Client: The target is a ribbon-helix-helix domain-containing protein from Alphaproteobacteria: MATARNKARNKRSLTIARHRTSVSLEQPFWDALTEIARDQGKSIAELVGEIDQERTERGDGTSLSAALRLYVLARMKDARKQQTS

The starting antibody Fv, numbered sequentially along each chain, is: VH: DVQLQESGPSLVKPSQTLSLTCSVTGDSISSGYWSWIRKFPGNRLEYMGYVSKSGRAYYNPSLKSRISITRDTSKNQYYLDLNSVTTEDTATYYCANRAGEYWGQGTLVTVSA VL: DIVLTQSPATLSVTPGNSVSLSCRASQSINSDLHWYQQKSHESPRLLIKFASTLESGIPSRFSGSGSGTDFTLSINSVETEDFGMYFCQQINEQPRTFGGGTKLEIK

Structure prediction before any mutation:
């Protein structure tokens, strides 16, 4: 039970631009994306779709999972700078 | 204080283009996501679309490419254009930020011959 | 598109009593549901975001619950200013959609 639930936490199917997309991320990244999306007043599917669109336009071959991890990292670096006092 | 205000004609003839402006004060539109929503007679709400902080727009597919949402960051305004209107486009039109925290007062647009 | 079914269509209540409004989604939307109030001649007002988070400035007599497909807006001790229309909105998937509304009226 716990092992199967942990695997389900790493992979999510999302509907993006009316297409079903499967994304595999470690749970801390899903948690961070969820928090970021809620702070911006959007669903996680909306946030992921925006990141995917930006990734596709760059055309640099970065996977969606990698783009999502890099996005979370950039937001965490920004949050740390705001907490330096 | 963020405030939104719709402006534009209250009467449009069938087959014409409905054009509305949302004026935003208290925040820069370049840093947010800005929506158009309409409410039909009978209390049915429809999410029409939004423009992102990059200037790209998302449109509800039900509007079949009749819709355009654009912005002018120097005027702090964003716009709705709805082409080829029919009487079924009669509604109260609202601008709002995408999170739904701030709404304009709404403007009734009647499409009538 | 995700269909949201609100029930009842009209709910009559005596001020001071408590009520619950239902919103049911045609597929799971996790907790990606907002609740709005709209009084006569006013714009919609965000009450609850993400199923259960109370928007700043909204009285604590409002609360939201549910996840998946079944959602509830509760109003404890209804006040006269609470009468009007209530709409749910899903944001789980594009296009965002609204329910048909529940009219809360004085009994």
């Amino acid at each position: 039970m716990a092992t199967a639930r942990n695997k389900a936490r790493n992979k999510r199917s999302l509907t993006i631009a009316r297409h079903r997309t499967s994304v595999s991320l470690e749970q801390p990244f899903w948690d961070a994306l969820t928090e970021i999306a809620r702070d911006q007043g959007k669903s996680i599917a909306e946030l992921v779709g925006e990141i995917d669109q930006e990734r596709t336009e760059r055309g640099d071959g970065t996977s969606l999972s990698a783009a999502l991890r890099l996005y979370v990292l950039a937001r965490m670096k920004d949050a740390r700078k705001q907490q330096t006092s | 204080d963020v405030q939104l205000q719709e402006s534009g004609p209250s009467l449009v003839k069938p087959s014409q283009t409905l054009s509305l402006t949302c004026s935003v004060t208290g925040d820069s539109i370049s840093s947010g996501y800005w929506s158009w929503i309409r409410k039909f007679p009978g209390n049915r709400l429809e999410y029409m679309g939004y423009v992102s902080k990059s200037g790209r727009a998302y449109y509800n597919p039900s509007l079949k490419s009749r819709i355009s949402i654009t912005r002018d960051t120097s005027k702090n305004q964003y716009y709705l254009d709805l082409n080829s209107v029919t009487t079924e486009d009669t509604a109260t039109y609202y601008c709002a930020n995408r999170a739904g925290e701030y709404w304009g007062q709404g403007t009734l647009v009647t499409v009538s011959a | 598109d995700i269909v949201l079914t609100q029930s009842p269509a009209t709910l009559s209540v005596t001020p001071g009593n408590s009520v619950s409004l239902s919103c049911r989604a045609s597929q799971s939307i996790n907790s990606d549901l907002h609740w709005y109030q709209q009084k006569s001649h006013e714009s919609p007002r965000l009450l609850i975001k993400f199923a259960s988070t109370l928007e700043s400035g909204i009285p604590s007599r409002f609360s939201g619950s549910g996840s998946g497909t079944d959602f509830t807006l509760s109003i404890n001790s209804v006040e006269t200013e609470d009468f009007g229309m209530y709409f749910c909105q899903q944001i789980n998937e594009q296009p965002r959609t609204f329910g048909g509304g529940t009219k809360l009226e004085i009994k």

Consultant: Every structure and binding outcome here is predicted, not measured.

Client: In the first trial, does binding go down after LC S31G and LC R96F?

Consultant: Yes, it is predicted to. LC Ser31 in CDR-L1 only grazes target Arg38, but LC Arg96 in CDR-L3 forms a salt bridge with target Glu46, which phenylalanine cannot replace. The variant has no reliable pose, and the starting design remains the reference, our best so far.

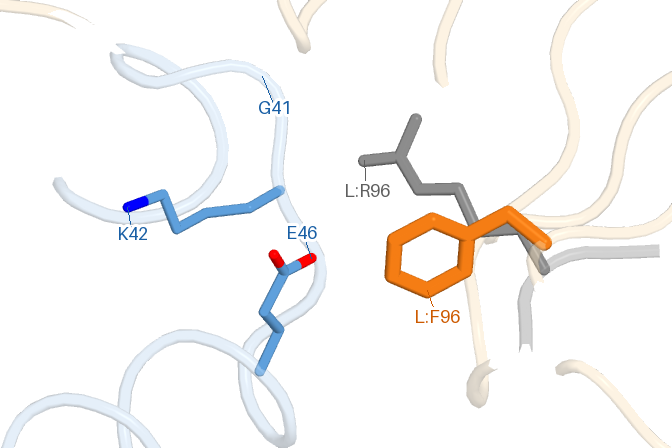
LC R96F near target Gly41, Lys42 and Glu46, with the old side chain gray, the new one orange and target residues blue. Only one of the repeated predictions is pictured each time, with dashes for its possible hydrogen bonds; the text goes by what most predictions agree on, which may be fewer bonds.

Client: Would LC I91F with LC R96N hurt the grip?

Consultant: Yes, binding is expected to weaken. LC Ile91 in CDR-L3 rests against target Lys42 and Ser43, with a backbone hydrogen bond to the latter. Added bulk there, or another loss of the Glu46 salt bridge, could be responsible, but no dependable pose emerges.

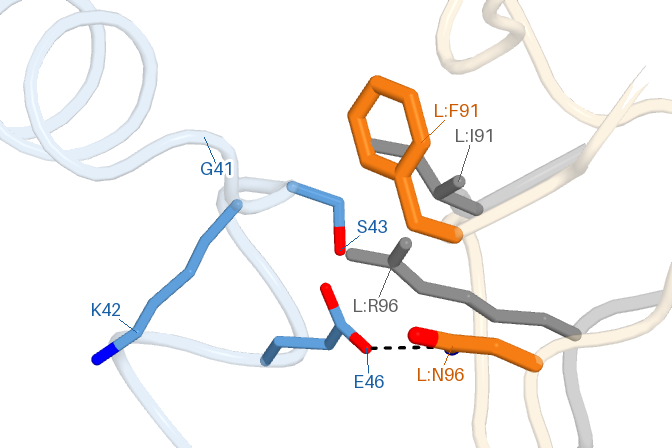
LC I91F and R96N with target Gly41, Lys42, Ser43 and Glu46.

Client: Would HC R56L with LC F50D strengthen it?

Consultant: No, the predicted grip weakens and the pose is uncertain. HC Arg56 in CDR-H2 pairs with target Glu57, while LC Phe50 in CDR-L2 lies against target Arg38, Gly41 and Lys42. Removing the positive charge or the ring could each be costly.

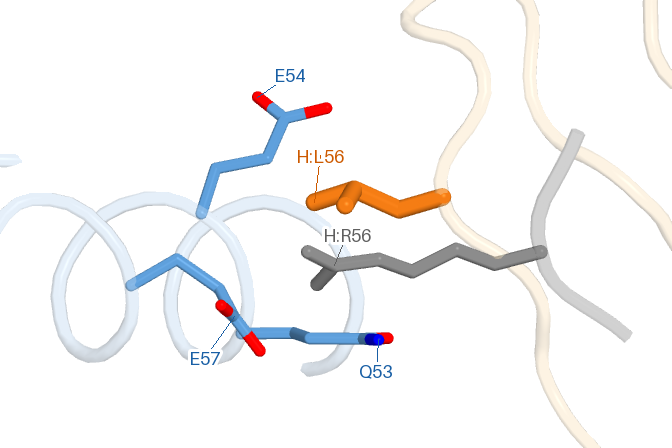
HC R56L with target Gln53, Glu54 and Glu57.

Client: Give me a call on HC Y50L with HC R56F: keep, cut or indifferent?

Consultant: Cut; modelled binding worsens, with no settled pose. HC Tyr50 in CDR-H2 only brushes target Glu50, so I suspect the loss of HC Arg56's charge beside Glu57, though neither mutation is isolated.

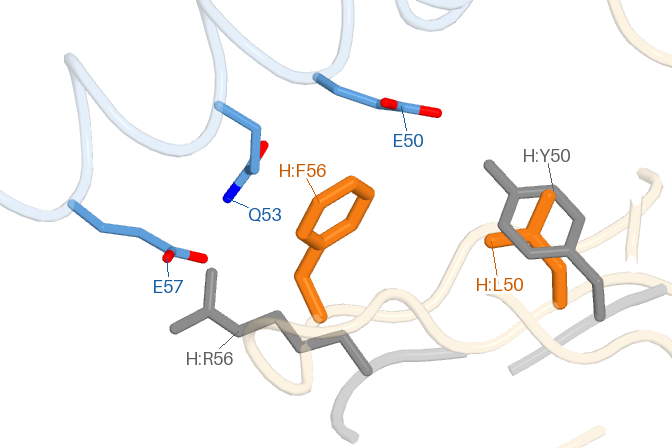
HC R56F and Y50L with target Glu50, Gln53 and Glu57.

Client: If the reference acquires HC R98D and LC I91Y, which way does binding move?

Consultant: Downward, by prediction, and the placement is unreliable. HC Arg98 in CDR-H3 sits near the like-charged target Lys42 but bridges to target Glu50. Aspartate might trade one repulsion for another, while tyrosine might crowd LC position 91.

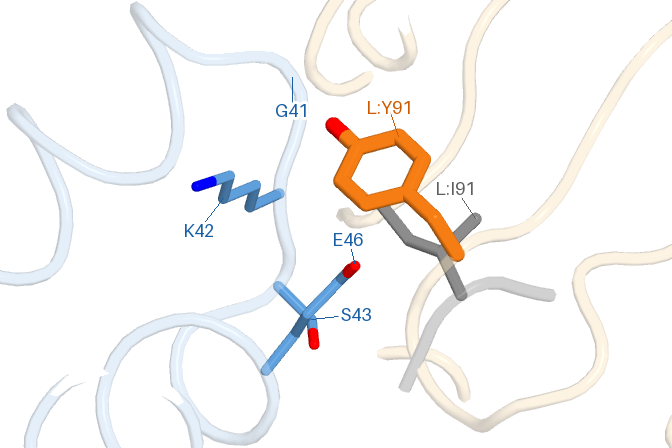
LC I91Y with target Gly41, Lys42, Ser43 and Glu46.

Client: Assume LC F50Y is introduced. Is binding predicted to drop?

Consultant: No, it is predicted to rise, making this the reference. The ring still meets target Arg38 and Gly41, and tyrosine adds a hydrogen bond to the Lys42 backbone, plausibly anchoring that loop. Elsewhere, HC Tyr50 replaces HC Tyr33 in bonding to target Glu50, and the LC Asn92 backbone bonds to target Ser43.

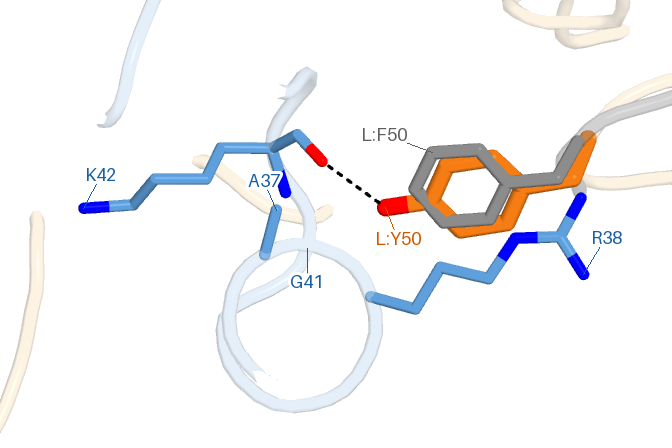
LC F50Y with target Ala37, Arg38, Gly41 and Lys42.

Client: After LC Y50W, does binding go down?

Consultant: Yes, in the prediction, so tyrosine stays. Tryptophan touches target Arg38, Lys42 and Ser43 but lacks the backbone hydrogen bond. HC Arg98 also loses its bridge to target Glu50, suggesting the larger ring disturbs the surrounding fit.

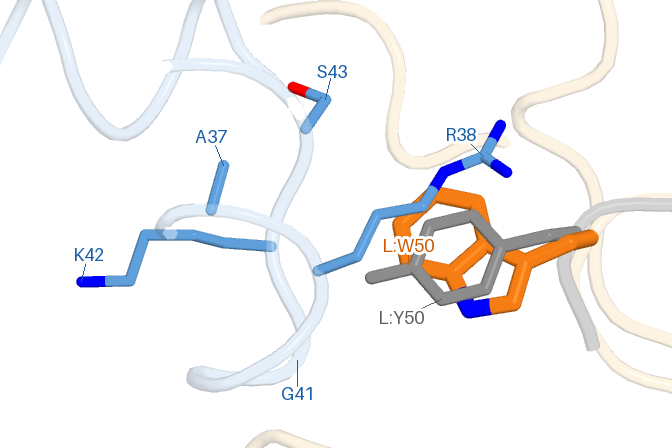
LC Y50W with target Ala37, Arg38, Gly41, Lys42 and Ser43.

Client: Would HC S54W with LC E93R hurt the grip?

Consultant: Yes, predicted binding weakens sharply. HC Ser54 in CDR-H2 hardly reaches target Glu54, while LC Glu93 in CDR-L3 hydrogen-bonds to Thr15 on a target strand. Without a trustworthy pose, I cannot separate the added bulk from the charge reversal.

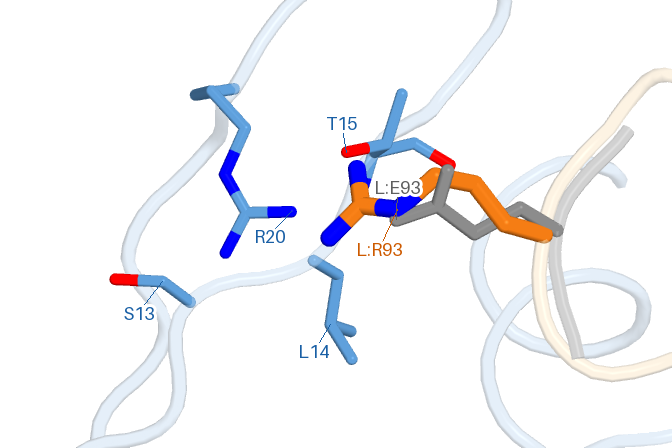
LC E93R laid onto the earlier design's pose, with target Ser13, Leu14, Thr15 and Arg20.

Client: Would HC R98Y with HC A99K strengthen binding?

Consultant: Yes, greatly, according to the prediction, and both enter the reference. HC Tyr98 gives up arginine's salt bridges to target Glu46 and Glu50, but lies against Glu46 and hydrogen-bonds to it, without placing a positive charge beside target Lys42. Next along CDR-H3, alanine only skims target Gly41, whereas HC Lys99 reaches Gln40 and bonds to the Asp39 backbone. Less repulsion and longer reach may both contribute.

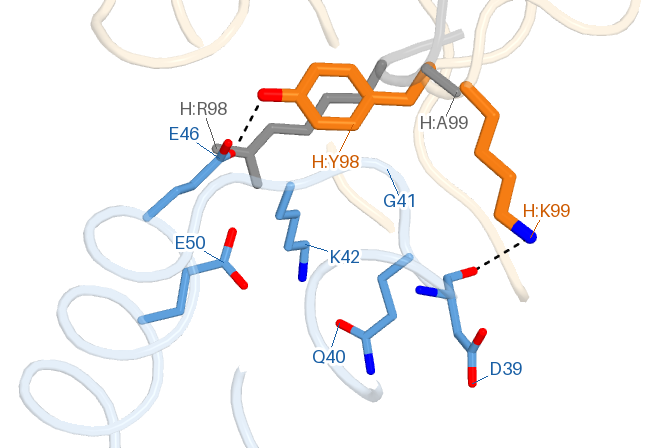
HC R98Y and A99K with target Asp39, Gln40, Gly41, Lys42, Glu46 and Glu50.

Client: Keep, cut or indifferent on HC Y33I?

Consultant: Indifferent; computed binding is about flat, and the reference keeps tyrosine. HC Tyr33 in CDR-H1 now contacts and hydrogen-bonds to target Lys42 and Glu50, whereas isoleucine scarcely reaches Lys42. The contacts do not explain why this costs so little.

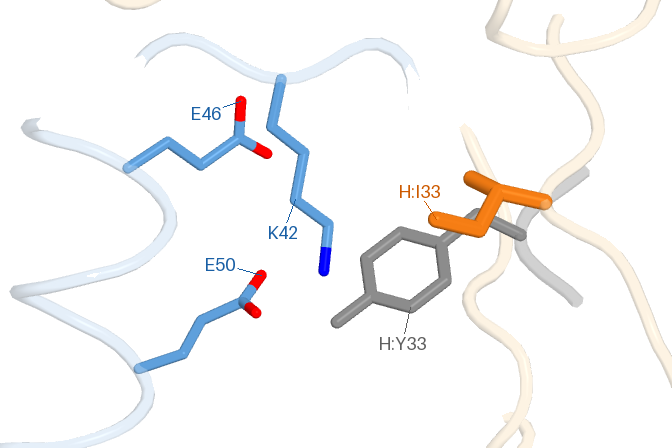
HC Y33I with target Lys42, Glu46 and Glu50.

Client: If the reference gains HC Y50R and HC R56K, where does binding go?

Consultant: Upward, the prediction says, and both are carried forward. HC Tyr50 only grazes target Glu46 by now, but arginine forms a salt bridge with Glu50, and HC Lys56 preserves the one with Glu57. Positive charges seem to suit this acidic helical surface. LC Gln94 also gains a hydrogen bond to target Glu46, though neither mutation can take sole credit.

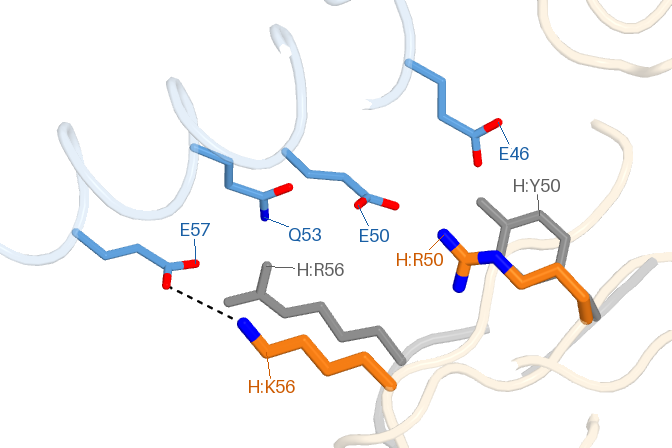
HC R56K and Y50R with target Glu46, Glu50, Gln53 and Glu57.

Client: Assume HC K99Y and LC Y50E. Is binding predicted to drop?

Consultant: Yes, steeply. HC Tyr99 touches target Gly41 in place of lysine's hold on Asp39 and Gln40, and LC Glu50 finds no stable contact where tyrosine held Arg38 and Lys42. The pose shifts, bringing HC Arg50 near the like-charged target Lys42.

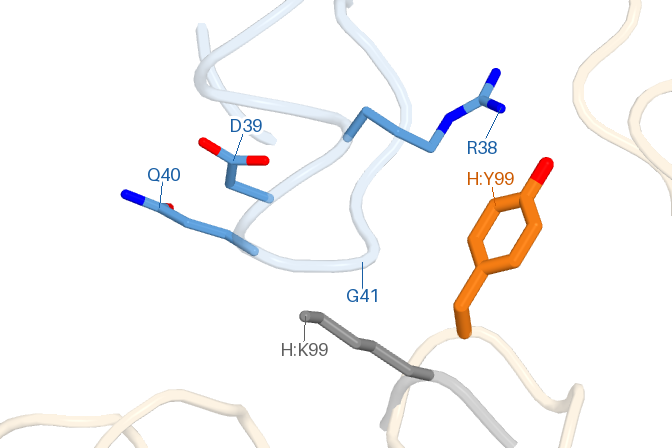
HC K99Y with target Arg38, Asp39, Gln40 and Gly41.

Client: Does binding go down after LC Y50D alone?

Consultant: Yes, the predicted fall is large. Aspartate might seem a match for target Arg38 and Lys42, yet it makes no lasting contact. This site apparently needs tyrosine's broad surface and backbone bond more than an opposite charge.

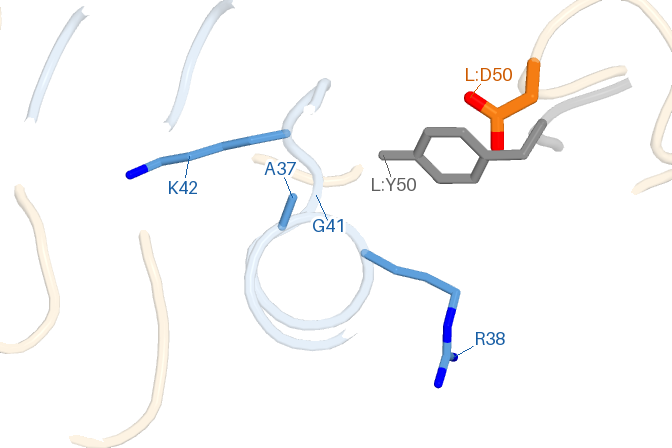
LC Y50D with target Ala37, Arg38, Gly41 and Lys42.

Client: Would LC D32Y hurt the grip?

Consultant: Yes, it is expected to weaken considerably. Like the aspartate in CDR-L1, tyrosine touches target Ser43, and it even adds a hydrogen bond to the Ile44 backbone. But LC Tyr50 loses its packing against target Lys42, and LC Ile91 against Ser43, so the ring may displace useful neighbours.

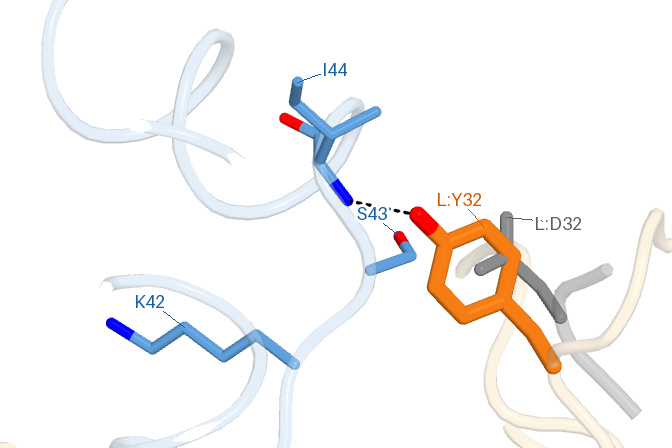
LC D32Y with target Lys42, Ser43 and Ile44.

Client: Would HC K99A with LC Y50F strengthen binding?

Consultant: No, modelled binding is much weaker. HC Ala99 only skims target Gly41, while LC Phe50 still covers target Arg38, Gly41 and Lys42. These reversions remove the hydrogen bonds to the Asp39 and Lys42 backbones, which probably explains the decline.

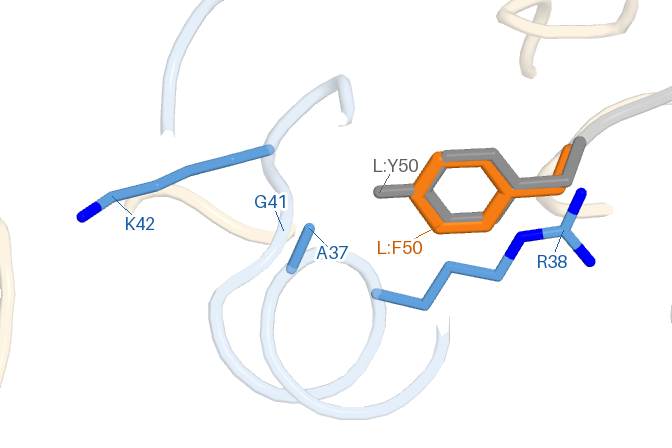
LC Y50F with target Ala37, Arg38, Gly41 and Lys42.

Client: What is your call on LC D32N with LC Y50L?

Consultant: Cut; predicted binding is far worse, with no credible pose. Asparagine removes a charge beside target Ser43, and leucine lacks the ring and hydroxyl that engage target Arg38 and Lys42. The latter fits the other trials at LC position 50, but either mutation could matter.

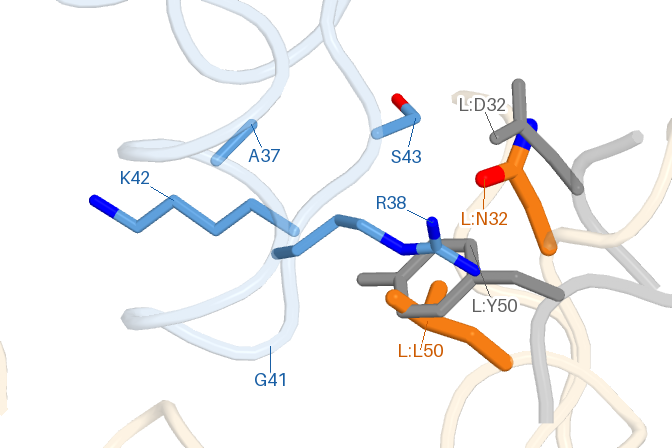
LC Y50L and D32N with target Ala37, Arg38, Gly41, Lys42 and Ser43.

Client: Which design is best overall?

Consultant: The one carrying LC F50Y and HC Y50R, R56K, R98Y and A99K. It has a confidently modelled interface and is predicted to bind far better than the start: VH: DVQLQESGPSLVKPSQTLSLTCSVTGDSISSGYWSWIRKFPGNRLEYMGRVSKSGKAYYNPSLKSRISITRDTSKNQYYLDLNSVTTEDTATYYCANYKGEYWGQGTLVTVSA VL: DIVLTQSPATLSVTPGNSVSLSCRASQSINSDLHWYQQKSHESPRLLIKYASTLESGIPSRFSGSGSGTDFTLSINSVETEDFGMYFCQQINEQPRTFGGGTKLEIK

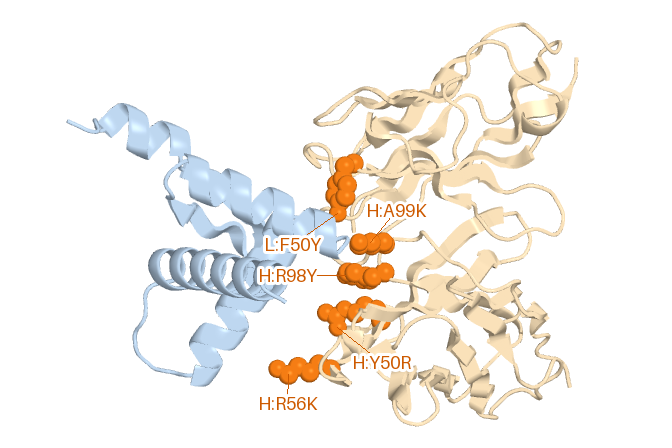
The whole final complex, with the target pale blue, the binder pale orange and side chains that differ from the start as orange spheres.

Client: What does this target want from a binder?

Consultant: Around the target's Gly41–Ser43 loop and the adjoining helix, the predictions favor side chains that both pack and hydrogen-bond to the backbone: tyrosine at LC 50 for Lys42 and lysine at HC 99 for Asp39. Against the acidic surface, they favor positive charges at HC 50, HC 56 and LC 96, facing target Glu50, Glu57 and Glu46 respectively, with a neutral tyrosine at HC 98 between Glu46 and Lys42. Much of that evidence comes from paired mutations. HC 33 tolerates isoleucine despite its tyrosine's contacts.

The predictions argue against acids or tryptophan at LC 50 and tyrosine at LC 32. Less certainly, they disfavor aromatic rings at LC 91 and removing the charge at HC 56 or LC 96.